User: The target is the DUF4283 domain-containing protein from Buddleja alternifolia.

Target sequence: MRVLKSNPDFDPKDESPILPIWIKVLGLKPYWFHRQFLFHVASLIGKPLKLDEATTEIANPVMARICVEINILERLQQEIPVQVGDKICTLKIQYEGIS

Starting minibinder: SRRERHRLEHLRELRRQFERIGRYASVDDVPDEELAAFKLILAVIVPSPEDERYFSPEYLREARTLKRDGRRIYRELLRRRAR

This is the structural model for those sequences.
Amino acid sequence: MRVLKSNPDFDPKDESPILPIWIKVLGLKPYWFHRQFLFHVASLIGKPLKLDEATTEIANPVMARICVEINILERLQQEIPVQVGDKICTLKIQYEGIS
Amino acid sequence: SRRERHRLEHLRELRRQFERIGRYASVDDVPDEELAAFKLILAVIVPSPEDERYFSPEYLREARTLKRDGRRIYRELLRRRAR
Repeated sequence: MRVLKSNPDFDPKDESPILPIWIKVLGLKPYWFHRQFLFHVASLIGKPLKLDEATTEIANPVMARICVEINILERLQQEIPVQVGDKICTLKIQYEGIS
Repeated sequence: SRRERHRLEHLRELRRQFERIGRYASVDDVPDEELAAFKLILAVIVPSPEDERYFSPEYLREARTLKRDGRRIYRELLRRRAR
């Protein structure tokens, strides 16, 4: 049985599920807090828009806050495995405003 | 999918960034933050064999090509220091 297509009265652009969402990335090594690297990580989730200016604070070396354009109707990744050298580091993703 | 399309667009942006890094006169001229990020991205841009099933063949091919090109750029930057 075919899945019904969207009603012709609906325009995805008018009700787009693509939204800017702040995410927190946990499990980062302190020396990974570089804008370009963090944007690469965020790109696996969605389109990176901007980085919270507090991303490199010494007191919080394991968390980055990144604004990412995300389709909230798709399955949201909770973890991203990253292999650096011989180790796999699993980054945990928290989505602000979505619980 | 939209995620796949965005992932491929991101690889194209990375290629442009790598090409910009390649235009520095030597590795010593690359800002410290930019160089550190470049080296980290090179280390992780190609998924491990265990994770390849989560990426399209096109993404994997482009990521491998970009890693190869980025390593060549880095070696060239290092050689320029000696000159």

Expert: All structures and binding effects here are computed, and only experiments could confirm them.

User: The first step is Ile41Gln, in the binder's second helix. Ile41 rests against target Phe37 and His40. What happens?

Expert: Predicted affinity decreases, so the starting design remains the running best. The variant cannot be placed reliably, but a polar amide probably suits this aromatic patch less than isoleucine does.

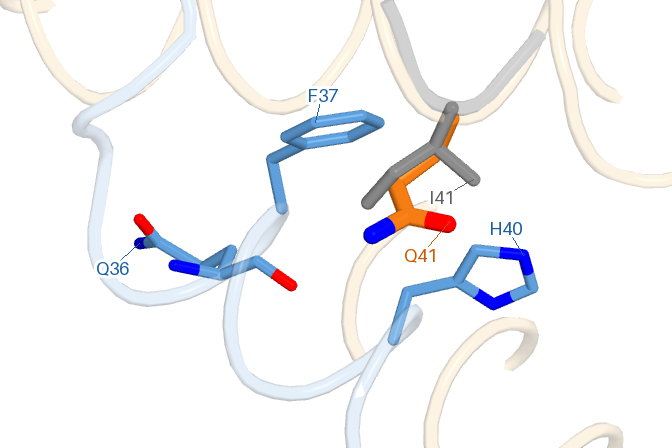
Ile41Gln overlaid on the earlier pose, with the old side chain gray, the new one orange, and target Gln36, Phe37 and His40 blue. The close-ups each come from a single predicted structure, whose polar contacts are dashed; only those that persist from model to model count as bonds in the text.

User: In the first helix, binder His10 lies against target His40 and Ser43, hydrogen bonding to both. What about His10Glu?

Expert: It is inferior by the score. No dependable pose emerges; glutamate may be unable to reproduce the ring's mix of packing and hydrogen bonding.

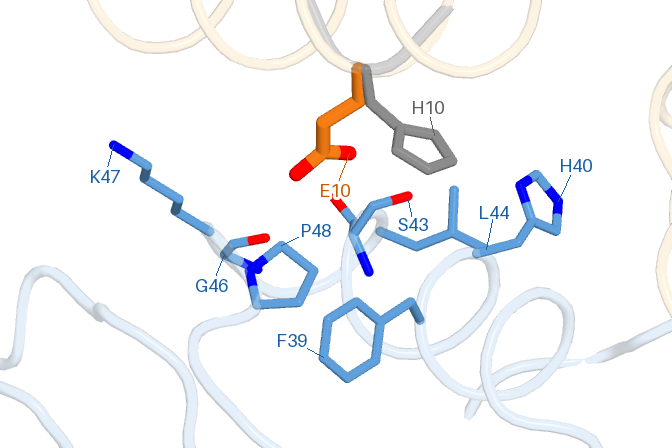
His10Glu overlaid on the earlier pose, near target His40 and Ser43.

User: Leu40Phe changes a second-helix leucine that touches target Trp32 and Phe37. How does it fare?

Expert: It is predicted to destabilize the complex. The binding geometry is uncertain, though the rigid ring may be too bulky here.

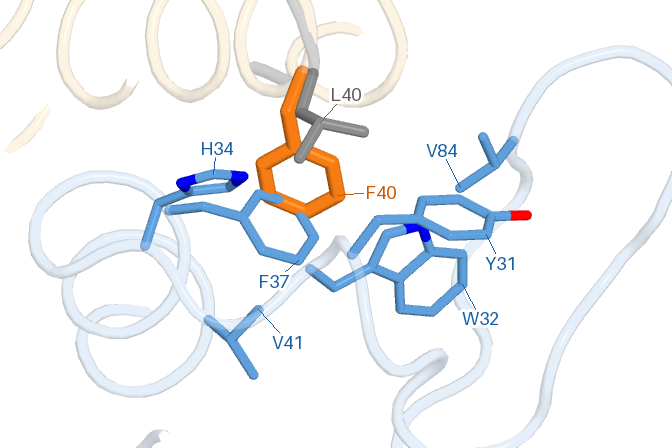
Leu40Phe overlaid on the earlier pose, near target Tyr31, Trp32 and Phe37.

User: Binder Arg2, early in the first helix, leans on target Ile18. What does Arg2Phe do?

Expert: Predicted affinity increases greatly, making this the running best. The ring keeps target Ile18 and adds Lys47, Glu69 and Asn71, while the residue's backbone hydrogen bonds to target Glu74. A broad hydrophobic face probably covers this patch better than a flexible, charged chain.

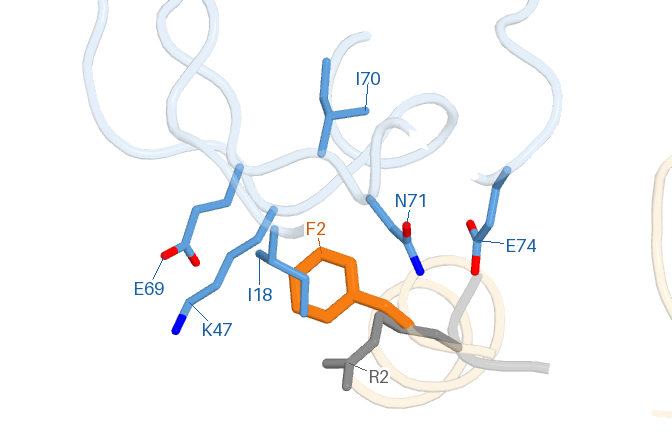
Arg2Phe with target Ile18, Lys47, Glu69, Asn71 and Glu74.

User: And Ser48Lys, where the binder's loop serine only grazes target Gln83?

Expert: It is predicted to be very damaging. Lysine merely brushes target Gln83 and Ile88, and the contacts do not explain the loss.

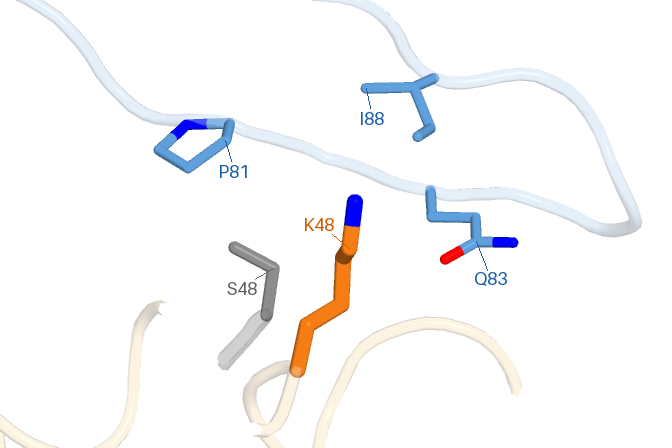
Ser48Lys with target Pro81, Gln83 and Ile88.

User: Binder Arg3 touches target Ile45 and hydrogen bonds to the backbone of target Arg75. What follows from Arg3Asp?

Expert: It is expected to reduce affinity sharply. Aspartate sits near the target's negative Glu74, and binder Phe2 loses its backbone bond to that residue. Charge repulsion likely unsettles this end of the helix.

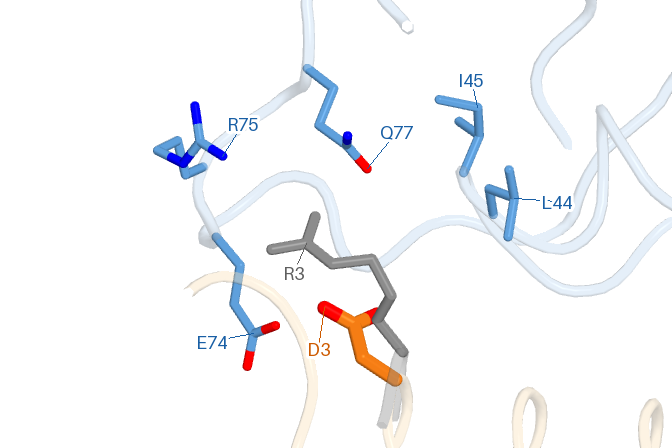
Arg3Asp with target Ile45, Glu74 and Arg75.

User: Binder Leu40 now nestles among target Tyr31, Trp32 and Phe37. How about Leu40Lys?

Expert: This variant is far inferior by the score and has no trustworthy pose. Burying a charge is probably costly. Together with the phenylalanine result, this suggests that both hydrophobicity and shape matter here.

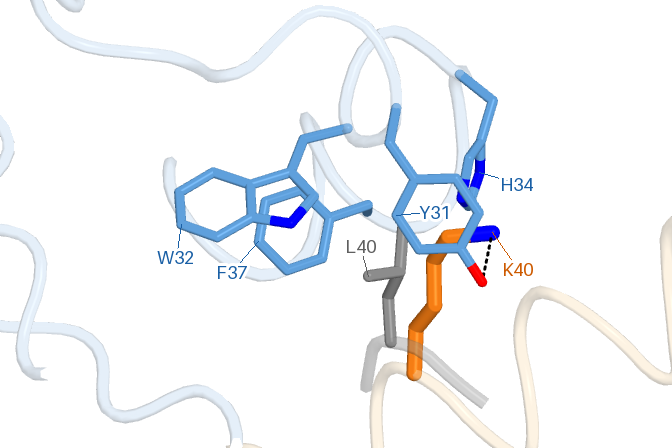
Leu40Lys with target Tyr31, Trp32 and Phe37.

User: Glu33Asp shortens a second-helix side chain that touches and hydrogen bonds to target His34. What is the effect?

Expert: It is predicted to be advantageous and joins Arg2Phe in the running best. Aspartate makes the same contacts, so they leave the gain unexplained; perhaps a shorter chain gives up less freedom on binding.

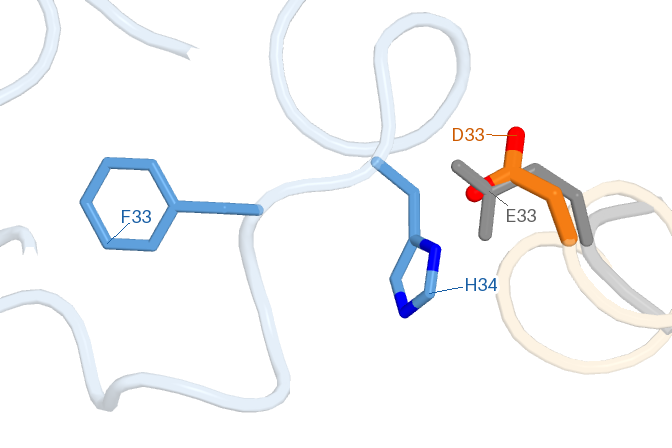
Glu33Asp with target Phe33 and His34.

User: What about His10Asn + Asp33Thr? Binder His10 bonds to target His40 and Ser43, and binder Asp33 to target His34.

Expert: The pair is predicted to destabilize the complex severely. Asparagine keeps both hydrogen bonds but stops packing against target His40, while threonine loses the bond to target His34. Either loss could matter, and this step cannot separate them.

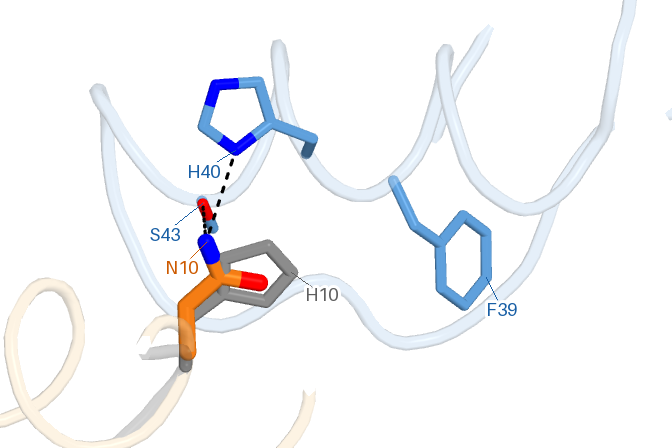
His10Asn with target Phe39, His40 and Ser43.

User: Binder Arg72, in the third helix, has no lasting contact with the target. What does Arg72Ala give?

Expert: Predicted affinity decreases. Alanine makes no steady contact either, so the interface offers no explanation. Arginine might support the binder's own fold.

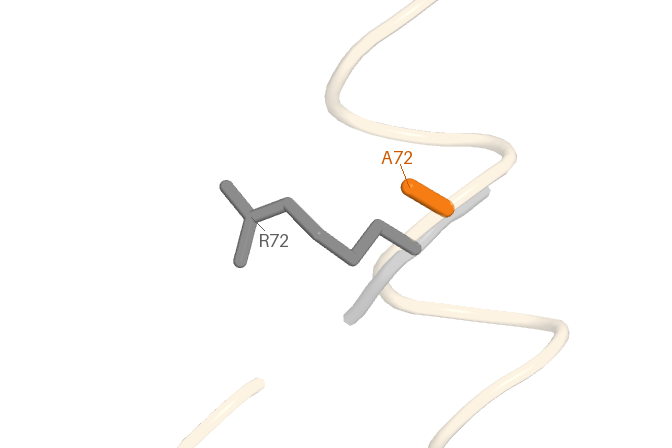
Arg72Ala, with no target residue close enough to draw.

User: His10Ser removes the binder's ring beside target His40 and Ser43. How does that compare?

Expert: Predicted affinity decreases steeply. Serine bonds to target Ser43 but no longer engages His40. Neither serine nor asparagine packs against that histidine, which suggests the ring supplies more than hydrogen bonds.

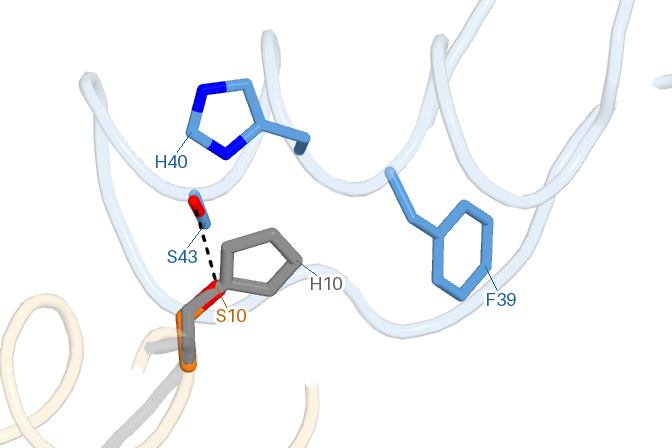
His10Ser with target Phe39, His40 and Ser43.

User: In the binder's loop, Glu50 just skims target Ile88. What if Glu50Arg reverses its charge?

Expert: The replacement is predicted to be tolerated, with little change, and is not kept. Arginine finds no stable partner on the target, so charge here seems unimportant by itself.

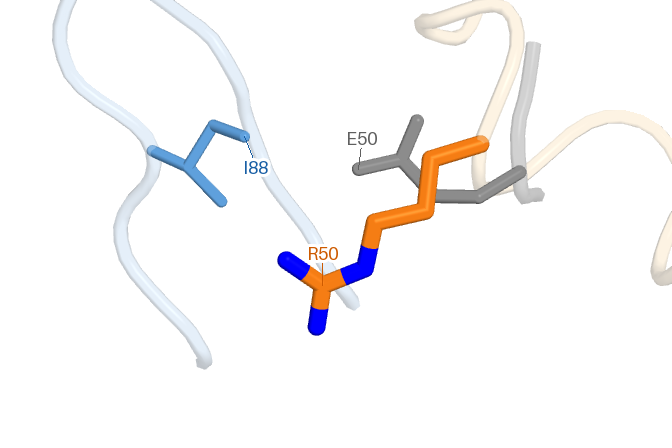
Glu50Arg with target Ile88.

User: And Glu50Ile, swapping that same glutamate near target Ile88 for a hydrophobic residue?

Expert: Predicted affinity is essentially unchanged, and the running best stands. Isoleucine does not settle against the target, consistent with a peripheral position.

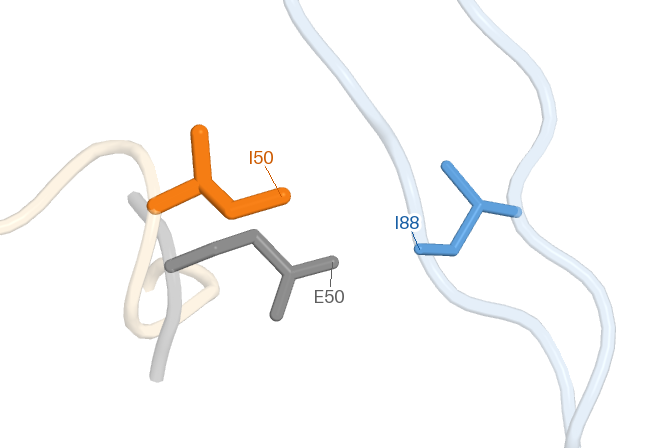
Glu50Ile with target Ile88.

User: How does Pro47Ala + Glu50Arg fare? In the binder's loop, Pro47 has no steady target contact and Glu50 brushes target Ile88.

Expert: The pair is superior by the score, and both replacements carry forward. Neither new residue holds onto the target, but binder Leu14, Leu40 and Val44 gain contacts with target His40, Tyr31 and Trp32, respectively. Since Glu50Arg alone is neutral, removing proline may let the binder settle differently, either by itself or together with the arginine.

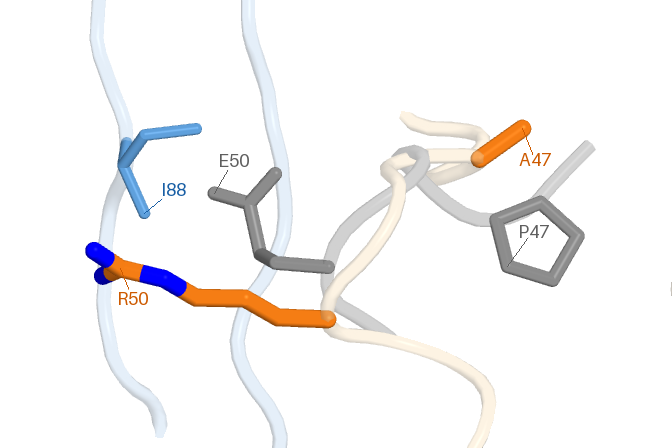
Pro47Ala + Glu50Arg with target Ile88.

User: Second-helix Ala43 lightly touches target Gln83 and Val84. What comes of Ala43Gly?

Expert: It is about level by the score, so alanine stays. Glycine grazes the same residues plus target Gly85, suggesting the methyl group contributes little.

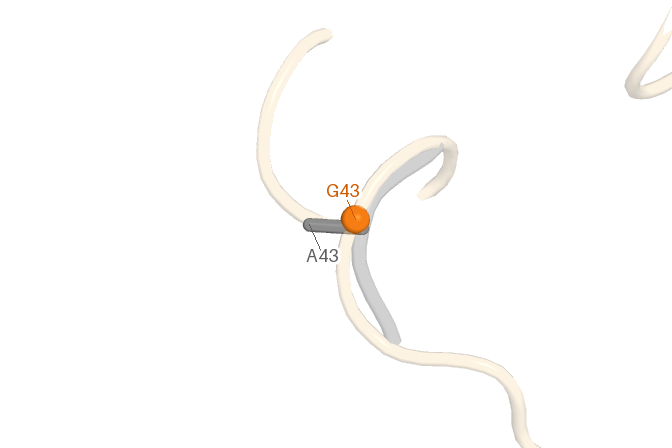
Ala43Gly, with no target residue near enough to show.

User: Binder Val44 sits against target Trp32, Phe37, Val82 and Val84. What about Val44Thr?

Expert: It is expected to enhance affinity and enters the running best. Of those contacts threonine keeps only Phe37, but its backbone hydrogen bonds to the backbone of target Gln83, and binder Val46 gains target Ile88. A better fit along the target's strand may outweigh the lost packing.

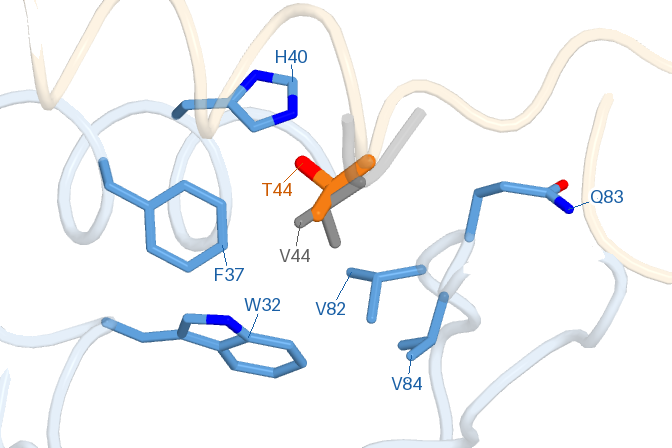
Val44Thr with target Trp32, Phe37, Val82, Gln83 and Val84.

User: Phe55Tyr adds a hydroxyl to a binder loop ring resting on target Leu44 and Pro81. What results?

Expert: It is predicted to be damaging. Tyrosine only skims target Leu44, Ile80 and Pro81, and binder Val46 loses target Pro81 and Ile88. The hydroxyl probably fits poorly on this nonpolar surface.

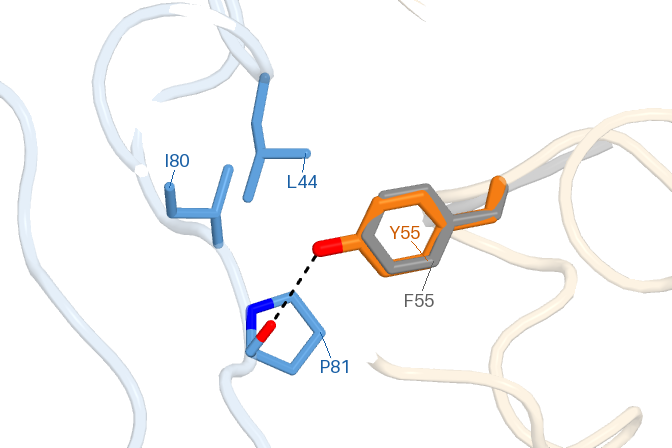
Phe55Tyr with target Leu44, Ile80 and Pro81.

User: Which design is best overall?

Expert: The one carrying Arg2Phe + Glu33Asp + Val44Thr + Pro47Ala + Glu50Arg. It is far superior to the start by the score, and its interface is modelled with confidence.

Final sequence: SFRERHRLEHLRELRRQFERIGRYASVDDVPDDELAAFKLILATIVASPRDERYFSPEYLREARTLKRDGRRIYRELLRRRAR

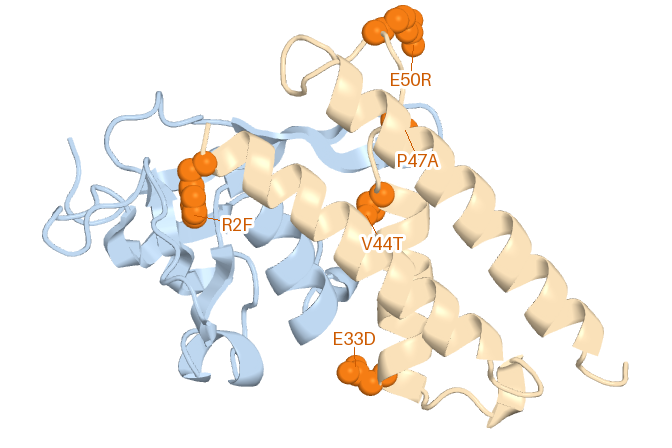
The final complex, with the target pale blue, the binder pale orange and side chains that differ from the start as orange spheres.

User: What does this target want from a binder?

Expert: On the binder's first helix, the predictions favor phenylalanine at position 2 against target Ile18, arginine at 3 near target Glu74 and Arg75, and histidine at 10 against target His40 and Ser43.

On the second helix, they favor a short acidic residue at 33 for target His34, aliphatic Leu40 and Ile41 on the aromatic patch around target Phe37, and threonine at 44 beside the target's strand. In the loop, binder Val46 and Phe55 cover the nonpolar surface around target Pro81, and alanine at 47 is favored alongside arginine at 50.

They disfavor an acid at binder position 3, replacing His10, a ring or positive charge at 40, and added polarity at 41 or 55. Lysine at 48 and alanine at 72 also fare poorly, so even positions with little target contact are not always free to change.